Side-chain swaps in an antibody Fv modelled against a Paenibacillus protein

The target was a cyclic nucleotide-binding domain-containing protein from Paenibacillus, or possibly one domain of it.

Target sequence: MPKQRQLIEPSDFERMRVFQQPISIFLQGELIGENVIIQSHDEELVLSTIGEWYVKANCQFLSKR

Starting Fv, with the heavy and light chains each numbered sequentially: VH: QVQLVQSGAEVKKPGSSVKVSCKASGGSSKYIVISWVRQAPGQGLEWMGWILVSKGWKNYAQKFQGRVIITADESSNTAYMELNSLKSEDTAVYYCAKIKPTASDIYYISSRNPLDIWGQGTMVTVSS VL: DIVLTQTPLSLPVSLGDQASISCRSSQSLVDENGITYLHWYLQKPGQSPKLLIYKVSNRASGVPDRFSGSGSGTDFTLKISRVEAEDLGVYFCSQSLDAASITFGAGTKLELK

All structures were predicted, and all binding outcomes were computed from them rather than measured.

The first mutant combined heavy Y31→F in CDR-H1 with heavy R112→D in CDR-H3, and was predicted to weaken binding. It removed a hydroxyl and reversed a charge, but neither it nor the starting design could be placed reliably on the target, so no contact explained the decline. The starting design remained the incumbent.

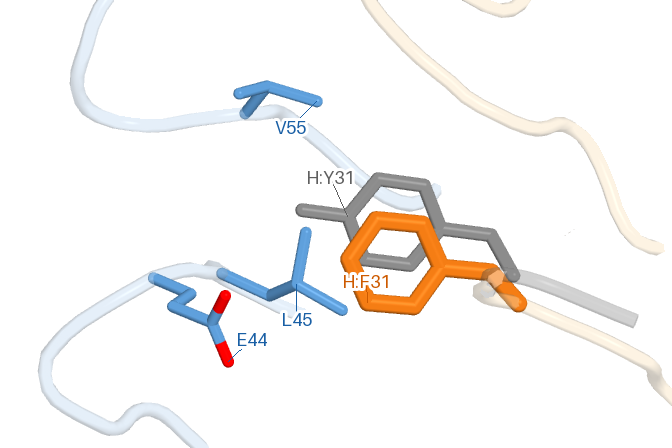
Heavy Y31→F with target E44, L45 and V55, with the old side chain gray, the new one orange and target residues blue, as in all close-ups. The close-ups each come from a single predicted structure, whose polar contacts are dashed; some don't hold up in repeat predictions, and the text doesn't count them.

Heavy Y107→F, in CDR-H3, left predicted binding about the same and was not kept. With the binding geometry still uncertain, the role of the deleted hydroxyl could not be judged.

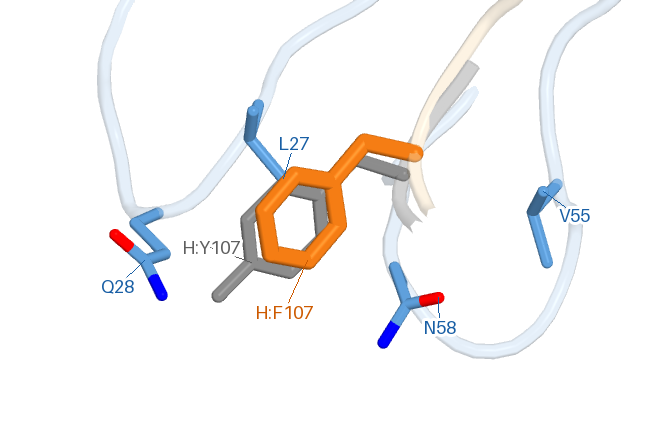
Heavy Y107→F with target L27, Q28, V55 and N58.

With heavy I109→Y and light D98→N, the modelled interface improved greatly, and this mutant became the incumbent. A defined binding geometry emerged. Heavy Y109, in CDR-H3, formed a backbone-to-backbone hydrogen bond with target W53 and packed against W53 and V55, while light N98, in CDR-L3, rested on target I50. A broad aromatic ring plausibly suited this hydrophobic stretch of strand, and a neutral amide is easier to bury than a carboxylate, although neither swap was tested alone.

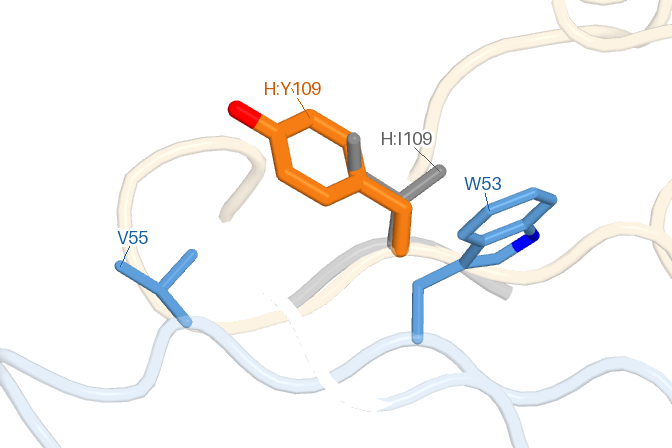
Heavy I109→Y with target W53 and V55.

Heavy I106→G, Y108→R and Y109→F, together with light N98→D, made little difference to the modelled interface, and the incumbent stood. Heavy F109 preserved the tyrosine's contacts, suggesting that its hydroxyl was dispensable, and heavy R108 lay against target I32 as well as Y54. Heavy position 106 lost its backbone hydrogen bond to target N58, but heavy Y107 gained a bond to that residue. Light D98 only grazed target T49 and I50. Gains and losses may have cancelled.

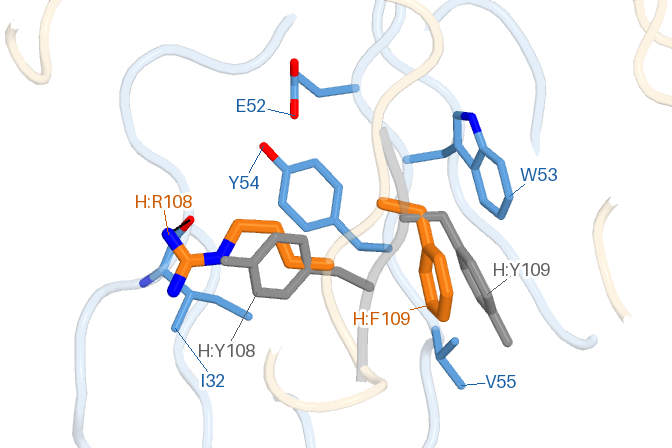
Heavy Y109→F and Y108→R with target I32, E52, W53, Y54 and V55.

On its own, heavy Y108→R was predicted to strengthen binding, and it was carried forward. Arginine packed against target Y54, as tyrosine had. Heavy V33 replaced heavy W50 against target W53, and heavy I106 lost its backbone bond to target N58. These shifts did not clearly explain the gain. A positive charge may have suited the neighbourhood of target E52, though R108 formed no salt bridge.

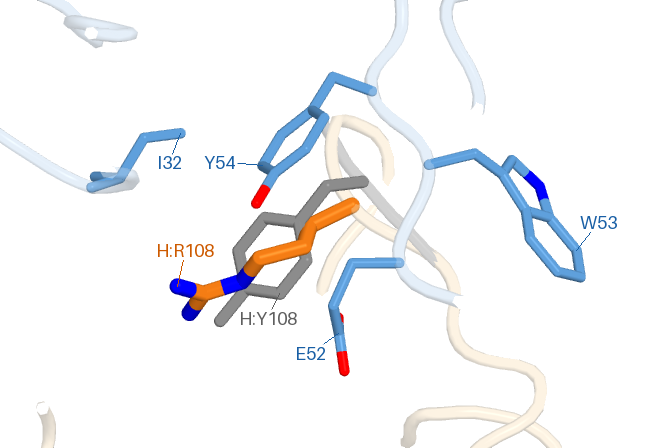
Heavy Y108→R with target I32, E52, W53 and Y54.

The modelled interface deteriorated sharply under heavy Y107→M, R108→E, Y109→F and S110→K, which were discarded. Heavy M107 lost the packing on target L27 and the backbone bond to target V55, E108 left target Y54, and F109 no longer bonded to the backbone of target W53. Heavy K110 exchanged serine's hydrogen bond to target E52 for a salt bridge. That ion pair apparently could not offset the disrupted pairing between CDR-H3 and the target strand.

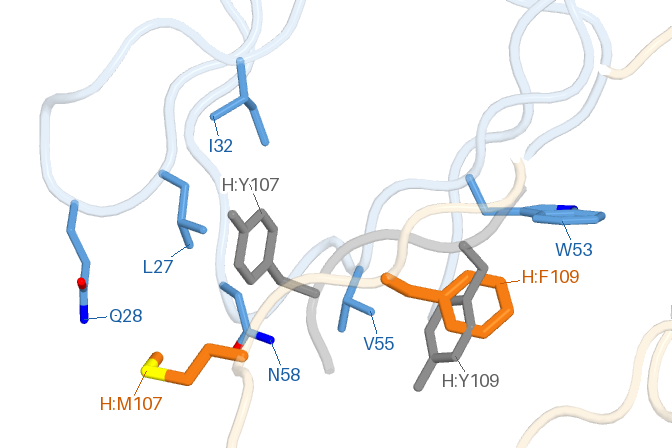
Heavy Y109→F and Y107→M with target L27, W53, V55 and N58.

A mutant carrying heavy K55→N, Y107→R and R108→Q with light N98→M was also predicted to weaken binding greatly, and was dropped. In CDR-H2, heavy K55 had formed salt bridges with target D42 and E44 and packed on L45, whereas asparagine offered only a hydrogen bond to D42. Heavy R107 lost target L27, although Q108 retained target Y54 and bonded to E52. Light M98 fell away from target I50, and light A99 lost its backbone bond there. The losses were too dispersed to assign to one swap.

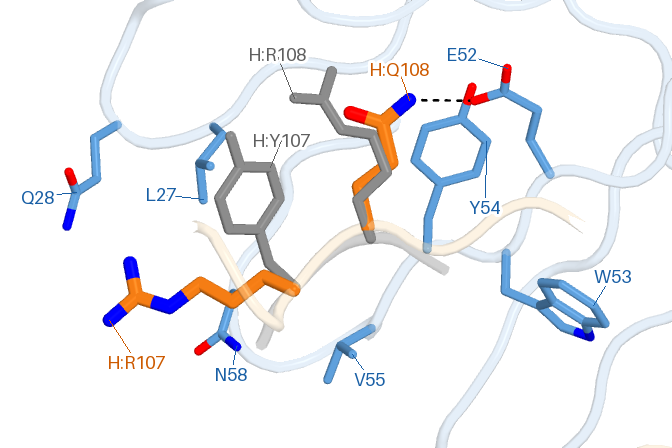
Heavy Y107→R and R108→Q with target L27, E52, Y54, V55 and N58.

The single swap heavy W57→F, in CDR-H2, caused a large deterioration of the modelled interface and was rejected. Tryptophan had covered target S40, H41, D42, L45 and L47. Phenylalanine kept all but D42, and light N98 also lost its hold on target I50. The smaller ring may have filled this site less well in this background, but the contact changes were modest for so large an effect.

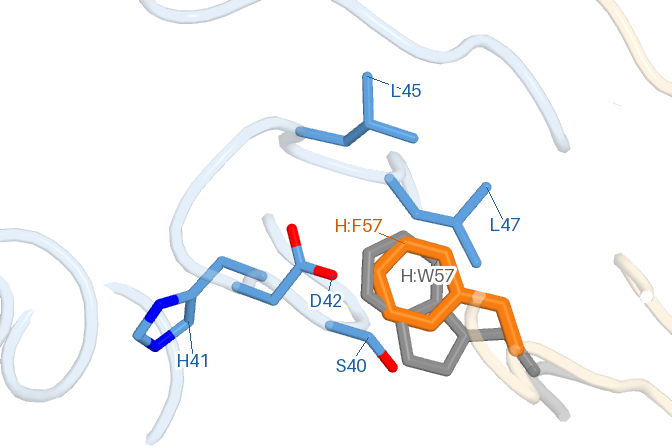
Heavy W57→F with target S40, H41, D42, L45 and L47.

Heavy K55→H was predicted to weaken binding, so the incumbent was unchanged. Histidine still packed on target L45, but replaced the salt bridges to D42 and E44 with hydrogen bonds. Being mostly uncharged at neutral pH, it probably complemented this acidic loop less well than lysine.

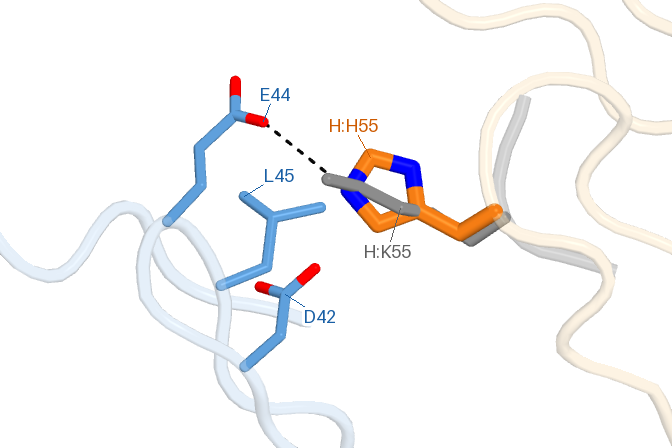
Heavy K55→H with target D42, E44 and L45.

After heavy I106→V, Y109→T and R112→S with light Y37→S, the modelled interface deteriorated markedly, and none was retained. Heavy T109 kept its contacts with target W53 but no longer reached V55. Heavy R112 had lain along target I50, G51 and E52 and formed a salt bridge with E52, all of which serine forfeited. Heavy I106 and light Y37 had been only marginal contacts, so the shortening at heavy 109 and 112 seemed the likelier cause.

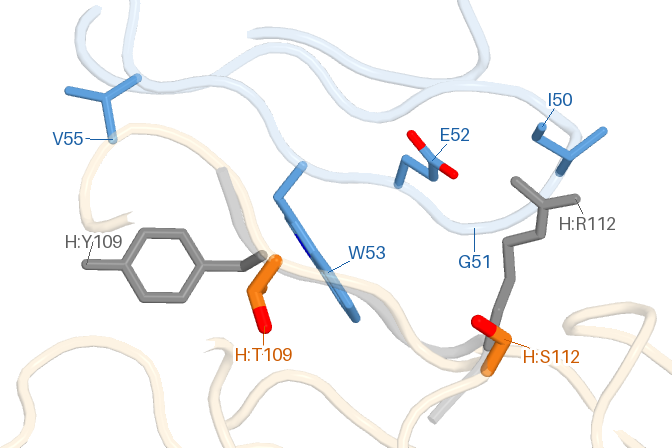
Heavy Y109→T and R112→S with target I50, G51, E52, W53 and V55.

Pairing heavy Y31→F with heavy S110→R gave much weaker predicted binding, and the incumbent held. Heavy F31 still packed on target L45 but lacked the hydroxyl that had bonded to E44. Heavy R110 formed a salt bridge with target E52, while heavy Y109 lost target V55 and both heavy R112 and light N98 lost target I50. The long side chain may have displaced its neighbours.

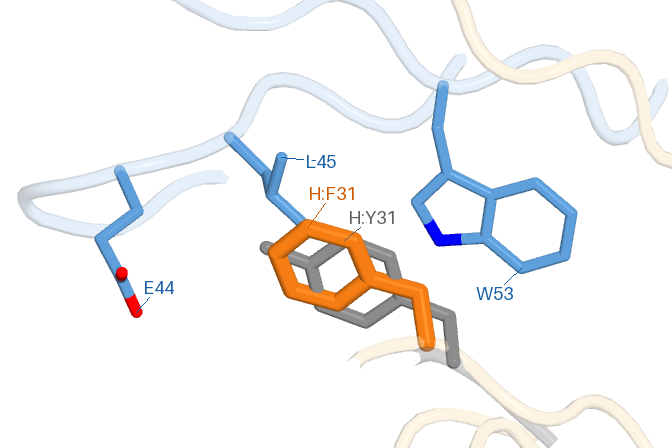
Heavy Y31→F with target E44, L45 and W53.

Heavy Y107→S with light A100→I was predicted to weaken binding and was set aside. Heavy S107 kept the tyrosine's contacts and added a hydrogen bond to target N58, while light I100 lost a faint contact with target T49. The clearer losses lay elsewhere, as heavy Y31, Y109 and R112 parted from target E44, V55 and I50, respectively. This suggested a small shift of the whole Fv.

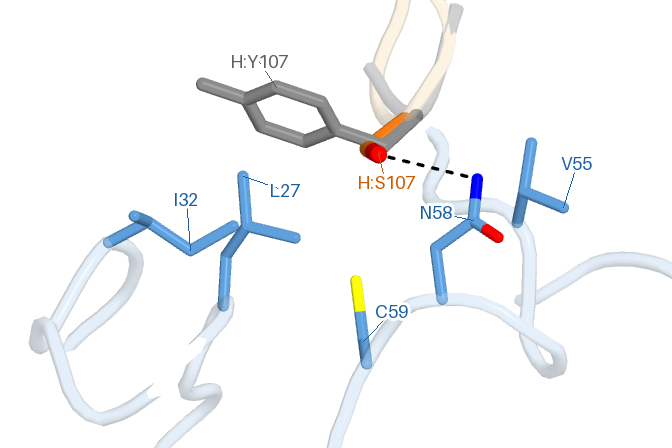
Heavy Y107→S with target L27, V55 and N58.

The modelled interface was essentially unchanged by heavy R108→Q, Y109→F, S111→A and P114→G, which were not adopted. Heavy Q108 stayed on target Y54 and bonded to E52. Heavy F109 held target W53 and contacted L45 in place of V55. Heavy A111 kept the backbone bond to target G51 and added packing on W53, while heavy 114 remained out of contact. The preserved backbone pairing may explain why the set was tolerated.

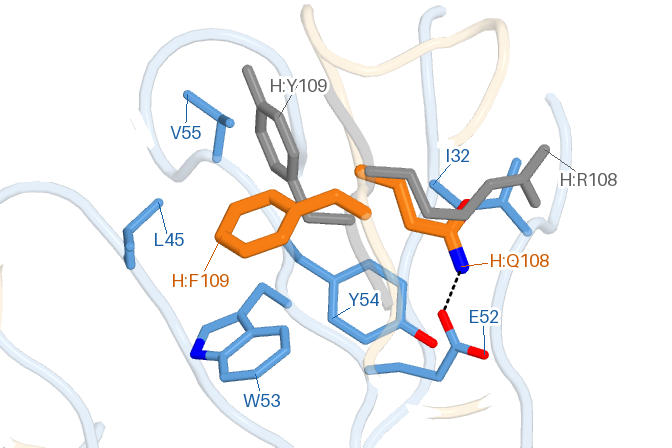
Heavy Y109→F and R108→Q with target L45, E52, W53, Y54 and V55.

Heavy Y31→G, Y109→W and R112→S with light L97→Y weakened predicted binding severely and were rejected. The Fv could no longer be positioned with confidence. The swaps removed the side chains that had engaged target E44, L45 and E52, and added bulk beside target W53 and I50, but their separate effects could not be resolved.

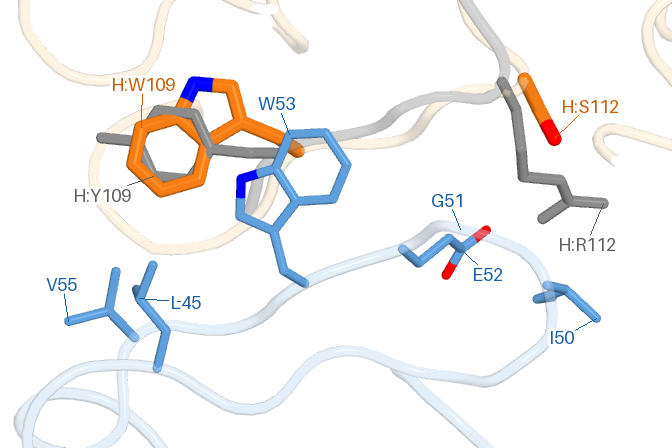
Heavy Y109→W and R112→S with target L45, I50, E52, W53 and V55.

When heavy S110→R was made alone, the modelled interface deteriorated greatly, and serine was kept. The hydrogen bond to target E52 became a salt bridge, but heavy S111 lost its backbone-to-backbone bond with target G51, despite forming another bond to that backbone, and heavy R112 left target I50. Since R112 had already paired with E52, a further long cation there probably added little and distorted the loop.

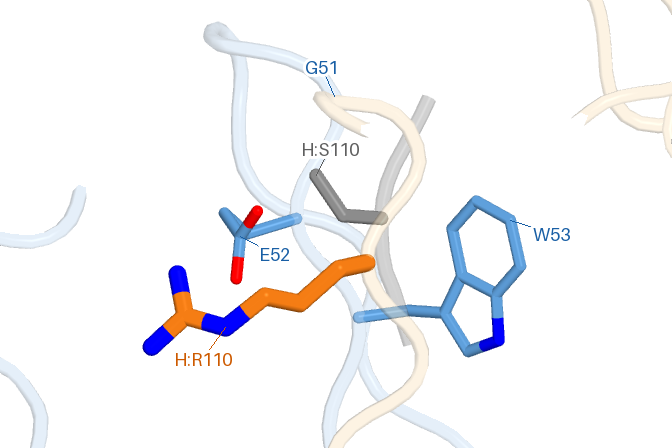
Heavy S110→R with target G51, E52 and W53.

Heavy I106→L combined with S110→R was likewise predicted to weaken binding greatly, leaving the incumbent in place. Heavy L106 gained a backbone bond to target N58, and R110 again paired with target E52. However, heavy Y31 lost its bond to target E44, and light N98 slipped off target I50. Leucine evidently did not compensate for the arginine.

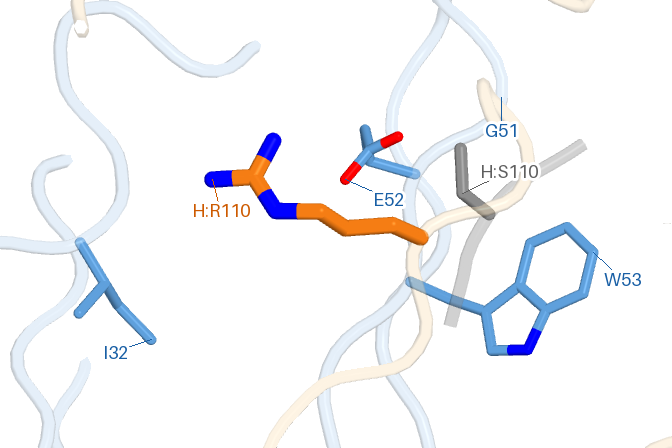
Heavy S110→R with target I32, G51, E52 and W53.

With heavy K55→H, W57→F and S111→A alongside light N33→R, the modelled interface improved greatly, making this mutant the incumbent. Light N33, in CDR-L1, had only brushed target I32, whereas arginine formed a salt bridge with target E52. Heavy H55 gave up lysine's salt bridges but bonded to target E44 and packed on L45. Heavy F57 now covered all the residues tryptophan had, including target D42, and heavy A111 stayed paired with target G51. Elsewhere, heavy K30 lost a salt bridge to target E44, heavy Y107 its backbone bond to target V55, and heavy R108 its packing on target Y54.

Each CDR-H2 swap had been unfavourable alone, so their effects appeared to depend on context. Light R33 was a plausible contributor, since it could reach target E52 without crowding CDR-H3, but it was never tested in isolation.

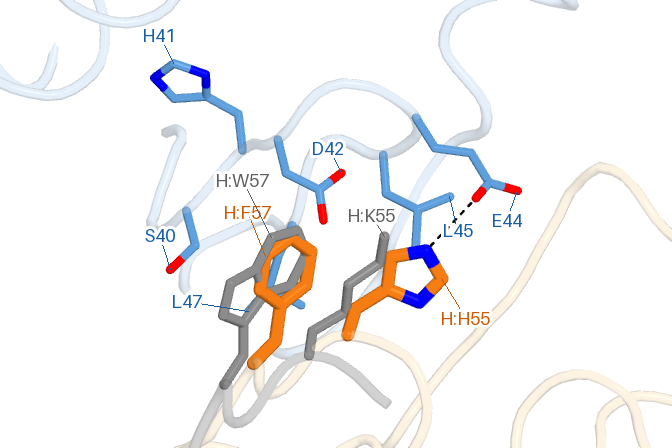
Heavy W57→F and K55→H with target S40, H41, D42, E44, L45 and L47.

Heavy T102→S with light V56→A had no appreciable effect on predicted binding and was not retained. Neither position, in CDR-H3 and CDR-L2 respectively, made lasting contact with the target before or after the swap, which probably explained the indifference.

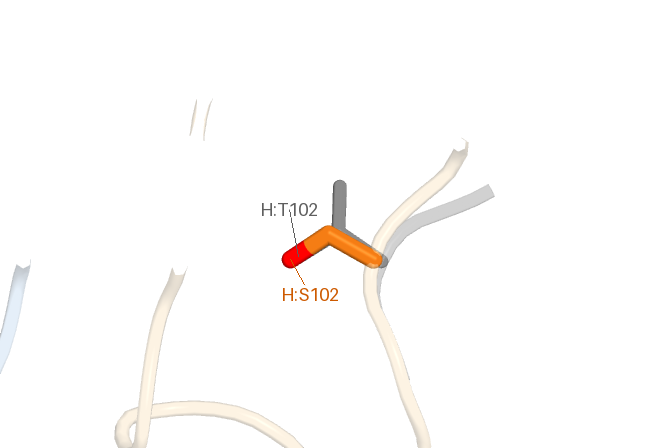
Heavy T102→S, with no target residue close enough to be drawn.

The best design therefore carried heavy K55→H, W57→F, Y108→R, I109→Y and S111→A, with light N33→R and D98→N. Its interface was confidently modelled, and its predicted binding was far stronger than that of the starting design.

Final Fv: VH: QVQLVQSGAEVKKPGSSVKVSCKASGGSSKYIVISWVRQAPGQGLEWMGWILVSHGFKNYAQKFQGRVIITADESSNTAYMELNSLKSEDTAVYYCAKIKPTASDIYRYSARNPLDIWGQGTMVTVSS VL: DIVLTQTPLSLPVSLGDQASISCRSSQSLVDERGITYLHWYLQKPGQSPKLLIYKVSNRASGVPDRFSGSGSGTDFTLKISRVEAEDLGVYFCSQSLNAASITFGAGTKLELK

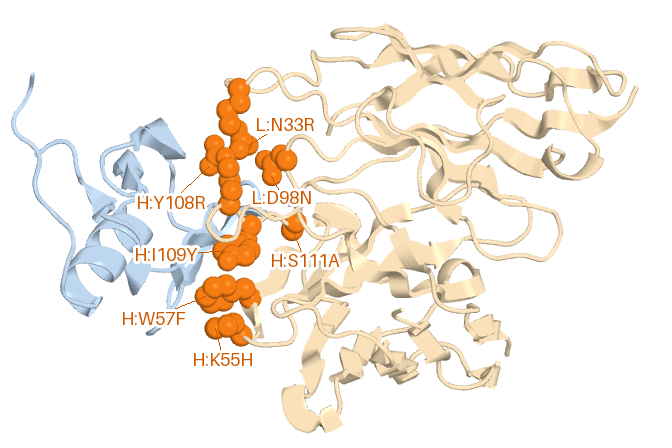
The final complex, with the target pale blue, the binder pale orange and side chains differing from the start shown as orange spheres.

Overall, the predictions favoured a binder that paired its backbone with target I50, G51 and W53, through light A99, heavy A111 and heavy Y109. Along this stretch they favoured tyrosine or phenylalanine at heavy 109, small residues at heavy 110 and 111, and a neutral amide at light 98. Target E52 was best met by arginines at heavy 112 and light 33. Heavy 107 favoured tyrosine against target L27 and N58, and heavy 108 favoured arginine over tyrosine.

Around target S40 to L47, the models favoured tyrosine at heavy 31, a hydrogen-bond donor able to pack on target L45 at heavy 55, and an aromatic ring at heavy 57. Lysine and tryptophan served at the latter two, with histidine and phenylalanine succeeding only together and alongside other swaps. The predictions argued against those two swaps made singly, against combinations that shortened heavy 109 or 112, and most consistently against a long basic residue at heavy 110, even though it formed a salt bridge.